Student: The target is a KfrA N-terminal DNA-binding domain-containing protein from Endozoicomonas, possibly just one domain of it. The site is helical, mixing hydrophobic and charged side chains.

The target sequence is MESDNLEKLQHRVTEAEAFEASILRNLEETQHRVGECSERLTRLNSQMALLESSHEADEELAKKMDALKTELDDAEAVYREQTAQESRLQKMELDAINHLKVARNELKIAQLKSGS

The starting minibinder is SIIETIMSILEIIQSILTAEIEKVEEEIEKVEGNEEESETDRRQKDIILRFKKNGLGGLLILAWKLYILAMILLAQ

Tutor: It engages the site mainly through its second helix. All structures and effects on binding here are computed by a prediction model, not measured.

Student: The first step is F51E. Binder F51 only grazes target Q90.

Tutor: The modelled interaction gets stronger, so this becomes the running best. The glutamate hydrogen-bonds to target S87, and probably suits these polar surroundings better than an aromatic ring.

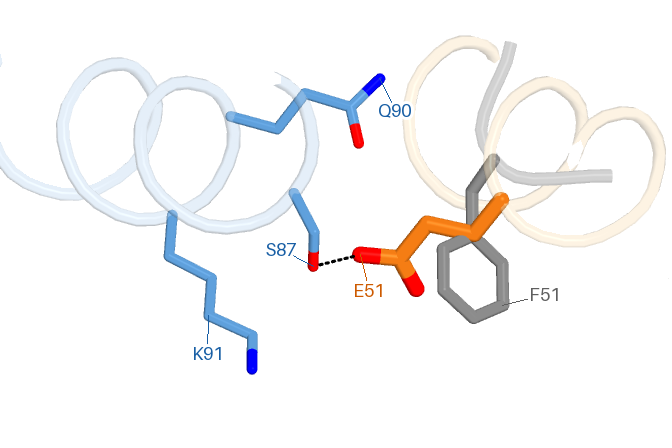
F51E near target S87, Q90 and K91, with the old side chain gray, the new one orange and target residues blue. Here and below, any dashes link polar atoms that lie close in one sampled model; the text goes by what most predictions agree on, which may be fewer bonds.

Student: What about E51Q/I61V/K65A? Besides E51's bond to target S87, I61 rests against target L41, E76 and Y79, while K65 touches target L72 and forms salt bridges with D73 and E76.

Tutor: That is predicted to destabilize the complex. The hydrogen bond and salt bridges vanish, and valine falls short of target L41. Any of these losses could contribute.

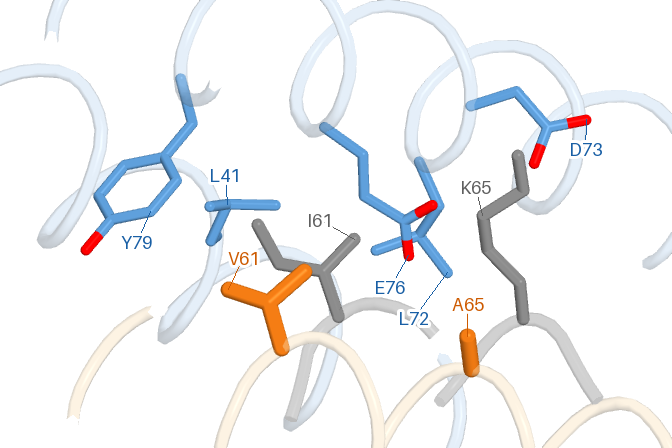
I61V and K65A with target L41, L72, D73, E76 and Y79.

Student: And Q14M/G58D/I61D? Q14 brushes target N45, G58 skims target Y79 and R80, and I61 has its contacts with L41, E76 and Y79.

Tutor: The design is far less likely to bind, by the model, which cannot place it reliably. A charge between target L41 and the acidic E76 is a plausible cause, though it isn't tested alone.

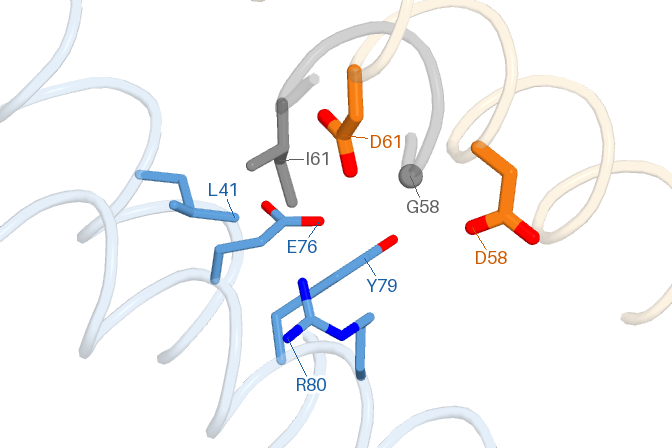
I61D and G58D with target L41, E76, Y79 and R80.

Student: Next is R43Y/I61V/I72V. R43 forms salt bridges with target E20 and E93 and touches I97, I61 sits by target L41, and I72 meets target M65.

Tutor: It ranks far lower, with no dependable arrangement of the chains. Removing a positive charge while shortening hydrophobic side chains may loosen both ends of the interface.

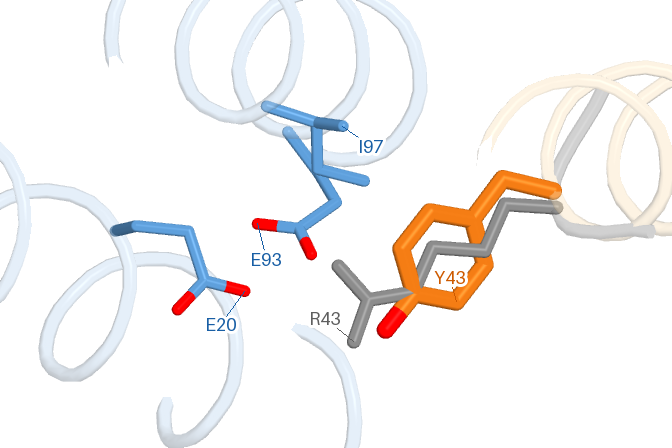
R43Y laid onto the earlier design's pose, with target E20, E93 and I97.

Student: How does R43L/N54H/Y67H fare? R43 has those salt bridges, N54 hydrogen-bonds to target Y79 and E86 and touches T83, and Y67 lies against target M48 and hydrogen-bonds to E52.

Tutor: The modelled interaction gets much weaker. The histidines preserve most of the old contacts, whereas leucine touches target E93 and L94 without any charge pairing. That makes R43L my main suspect.

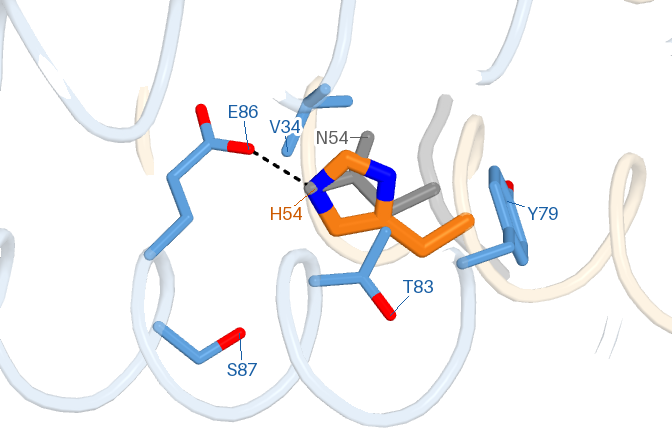
N54H with target Y79, T83 and E86.

Student: Take Q14K/I47D/I61L. Q14 is marginal at target N45, I47 leans on target Q90 and L94, and I61 spans target L41, E76 and Y79.

Tutor: This is predicted to diminish binding, and the binder shifts. Aspartate loses target L94, leucine loses Y79, and lysine finds no lasting partner. The lost hydrophobic contact probably matters.

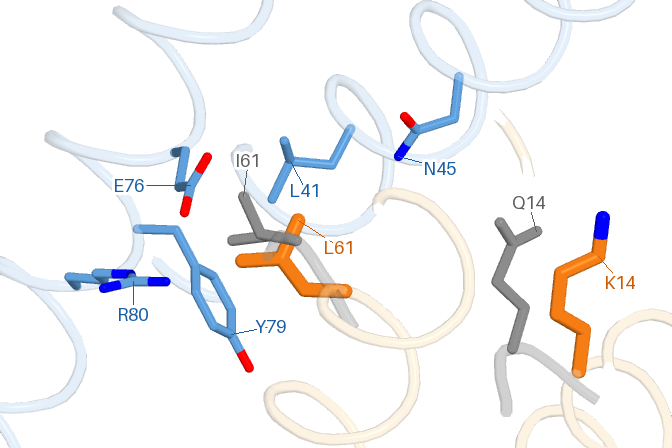
I61L and Q14K with target L41, N45, E76 and Y79.

Student: What of T40V/I68F/M71Q? T40 grazes target I97 and K101, binder I68 touches target L68, and M71 nestles among target M48, L51, E52 and M65.

Tutor: It ranks about the same, so the running best stands. Valine remains peripheral, phenylalanine reaches target M48, M65 and K69, and glutamine trades hydrophobic contacts for a hydrogen bond to E52. Gains and losses may cancel.

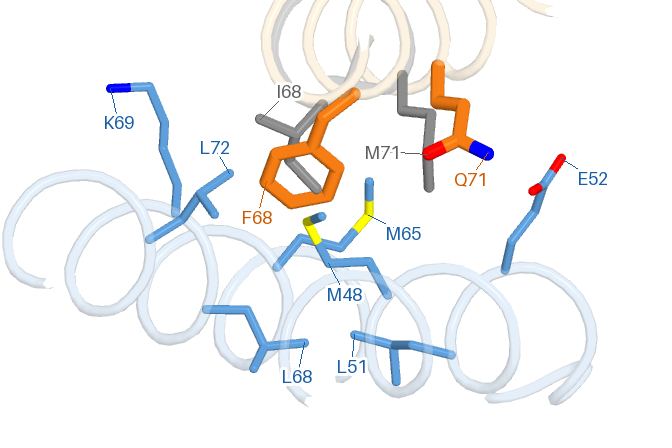
I68F and M71Q with target M48, E52, M65, L68 and K69.

Student: Then N54Q/I72Q? N54 contacts target Y79, T83 and E86, and I72 contacts target M65.

Tutor: Predicted binding hardly moves, and neither is kept. Binder Q54 hydrogen-bonds to target E86, S87 and the T83 backbone, while binder Q72 still meets M65. Glutamine seems an adequate substitute at both.

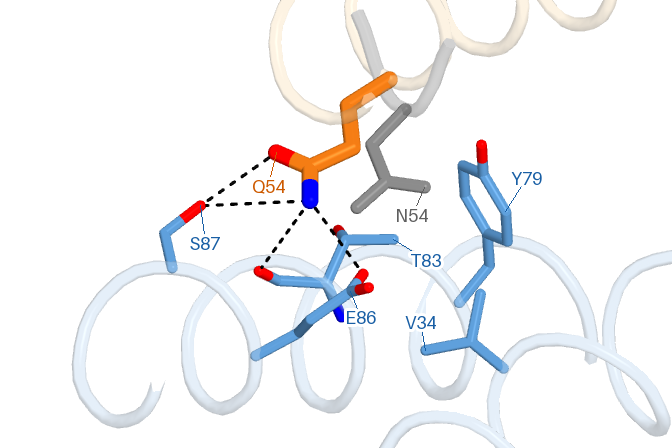
N54Q with target Y79, T83, E86 and S87.

Student: Consider R43W alone, replacing the arginine paired with target E20 and E93.

Tutor: The model finds it less likely to bind. Tryptophan covers target L24, L27, E93 and I97, but that surface apparently cannot make up for a positive charge beside the glutamates.

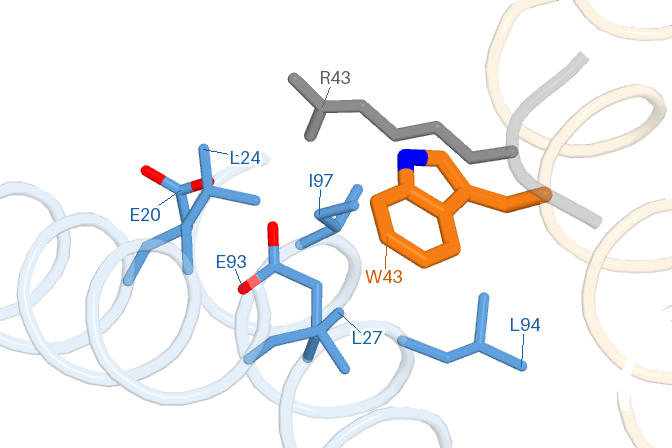
R43W with target E20, L24, L27, E93 and I97.

Student: And Y67M/I68T? Y67 engages target M48 and E52, and binder I68 meets target L68.

Tutor: The modelled interaction is essentially unchanged, and both are set aside. Methionine makes no persistent contact and threonine touches target M48, suggesting that the original pair contributes only modestly.

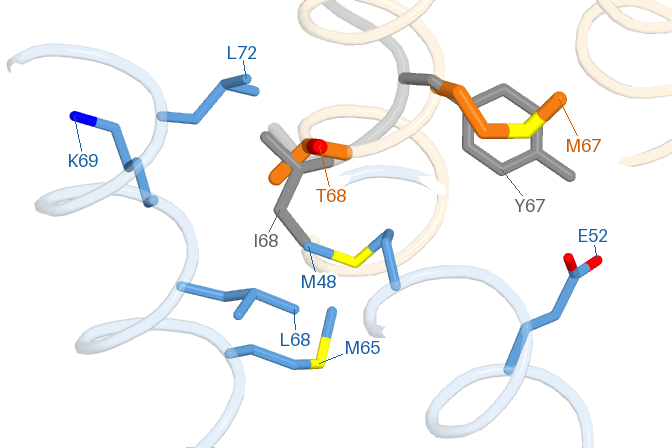
Y67M and I68T with target M48, E52 and L68.

Student: What does K65R do? The lysine lies along target L72 and pairs with D73 and E76.

Tutor: It is predicted to destabilize the complex severely. The binder adopts a different pose, with the arginine at target E20, E93 and I97. Perhaps its broader tip fits the original spot poorly, but the contacts don't establish why.

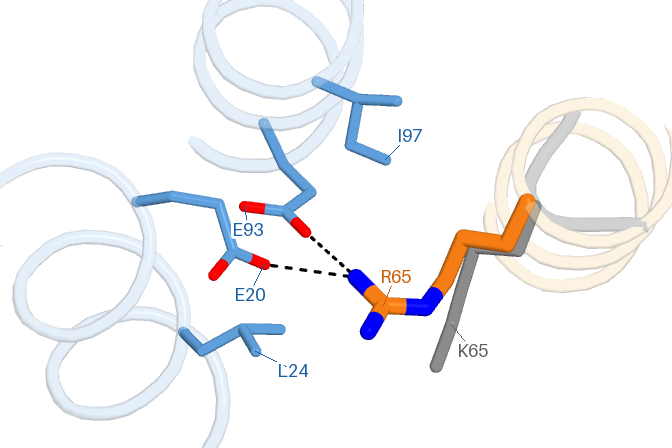
K65R, with the old binder laid onto the new pose, near target E20, E93 and I97.

Student: Now R43D/I61T/K65M. R43 pairs with target E20 and E93, I61 touches target L41, E76 and Y79, and K65 pairs with target D73 and E76.

Tutor: That ranks far lower, and the model settles on no trustworthy placement. Both acidic patches lose their partners, aspartate probably repels one, and threonine offers less hydrophobic surface. Their separate effects are unknown.

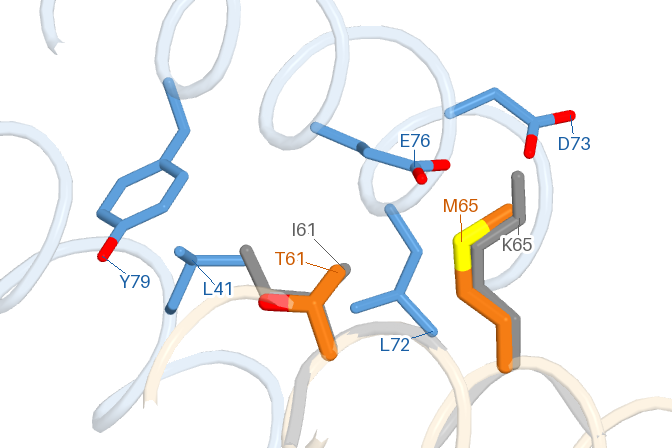
I61T and K65M laid onto the earlier design's pose, with target L41, L72, D73, E76 and Y79.

Student: How about Y67K/I68L? Again, Y67 meets target M48 and E52, and binder I68 touches target L68.

Tutor: Together they are predicted to boost binding, and both join the running best. Lysine keeps target M48 and forms a salt bridge with E52, while leucine reaches target M48, M65, L68 and K69. Charge pairing and a fuller fit may both help.

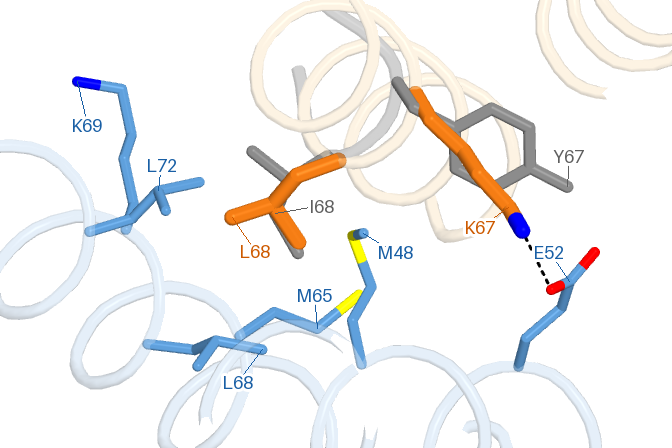
Y67K and I68L with target M48, E52, M65, L68 and K69.

Student: What about G58D by itself? The glycine just skims target Y79.

Tutor: It ranks about level and is not adopted. The aspartate forms a salt bridge with target R80, perhaps too exposed to add much. This tolerance points toward I61D as the trouble in Q14M/G58D/I61D.

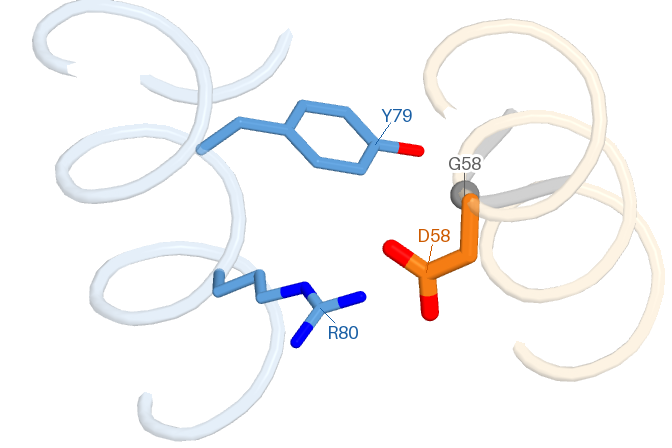
G58D with target Y79 and R80.

Student: And R50P? R50 rests against target Q31.

Tutor: The modelled interaction gets weaker. Proline has no stable partner, and binder Q44 and I47 lose contact with target L94 and Q90, respectively. Lacking a backbone NH, proline probably distorts the helix.

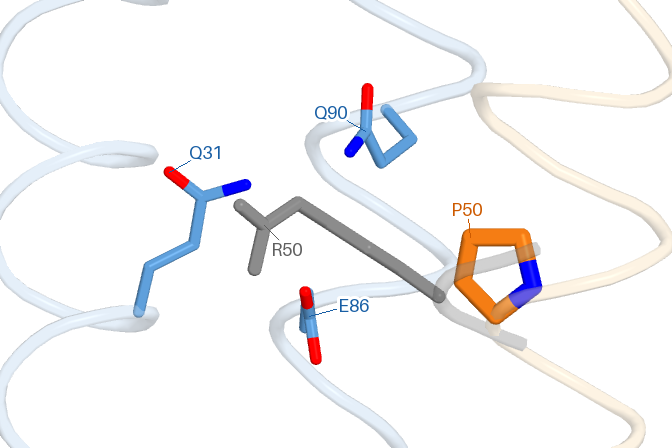
R50P with target Q31, E86 and Q90.

Student: Next comes Q44E/D46S/N54H. Q44 touches target L94, D46 grazes target Q31, and N54 contacts target Y79, T83 and E86.

Tutor: This is predicted to stabilize the complex, and all three enter the running best. Glutamate retains target L94, serine hydrogen-bonds to Q90, and histidine lies against T83 and hydrogen-bonds to E86. Binder R50 also gains a salt bridge with target E86. The polar network may fit better, though no single mutation can take the credit.

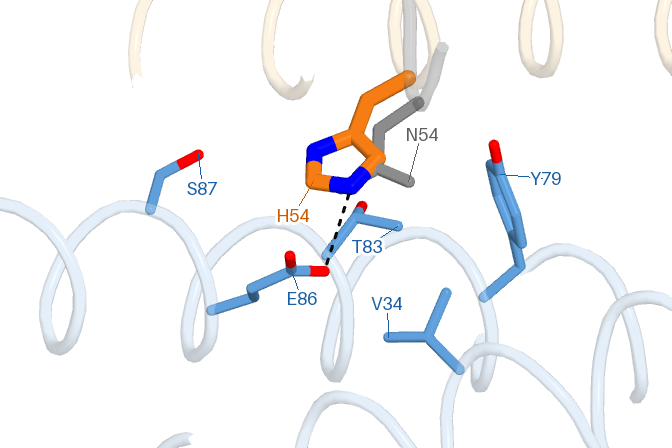
N54H with target Y79, T83 and E86.

Student: What happens with H54F/W64Y/L68I? H54 contacts target T83 and E86, W64 covers target L41, N45 and M48 with a hydrogen bond to N45, and binder L68 meets target M48, M65, L68 and K69.

Tutor: The design is about as likely to bind, by the model, so the running best stays. The replacements cover much the same surface, and tyrosine adds target L72. That may offset the lost hydrogen bonds and binder K67's lost salt bridge.

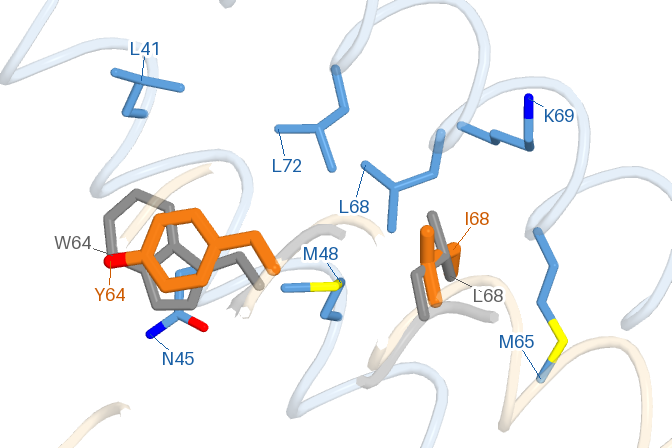
L68I and W64Y with target L41, N45, M48, M65, L68 and L72.

Student: And G57Y? G57 makes only glancing contact with target Y79.

Tutor: There is no appreciable predicted change, and it isn't kept. Tyrosine touches target L41 and Y79 and hydrogen-bonds to T42 and the S38 backbone. The contacts don't explain why this brings no gain.

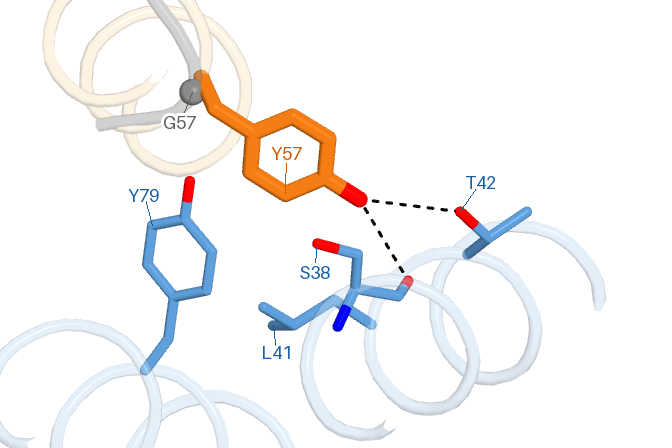
G57Y with target S38, L41, T42 and Y79.

Student: Which design is best overall?

Tutor: The one carrying Q44E/D46S/F51E/N54H/Y67K/I68L. It ranks far higher than the start, with a confidently predicted interface.

Its sequence is SIIETIMSILEIIQSILTAEIEKVEEEIEKVEGNEEESETDRREKSIILREKKHGLGGLLILAWKLKLLAMILLAQ

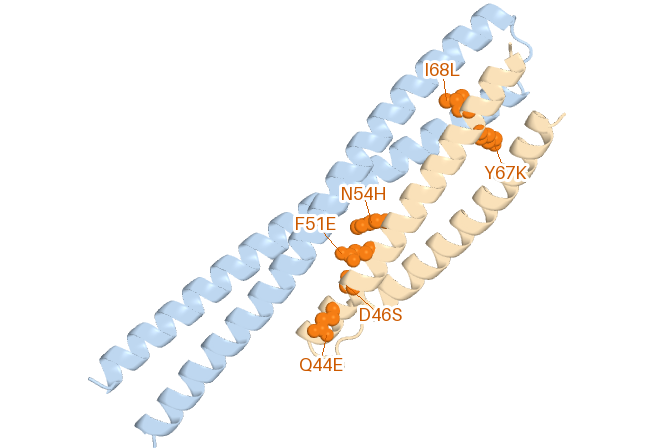
The final complex, with the target pale blue, the binder pale orange and side chains that differ from the start as orange spheres.

Student: So what does this target want from a binder?

Tutor: The predictions favor an unbroken helix with a hydrophobic stretch and well-placed charges. Binder I61, W64, L68 and M71 cover the target surface around L41, M48 and M65, while binder I47 covers target L94. Positions 64, 68 and 71 tolerate some variation, but every design replacing I61 ranks lower, always alongside other mutations.

They also favor positive side chains near the target's acids: arginine at binder position 43 near E93, arginine at 50 for E86, lysine at 65 for D73 and E76, and lysine at 67 for E52. Between these, binder S46, E51 and H54 suit the polar stretch around target E86, S87, Q90 and K91, with E51 ending up paired with K91.

The predictions argue against replacing binder R43, putting proline at 50, or swapping K65 even for arginine, and less certainly against aspartate at 47 or 61. Extra contacts from 57 or 58 bring no predicted benefit.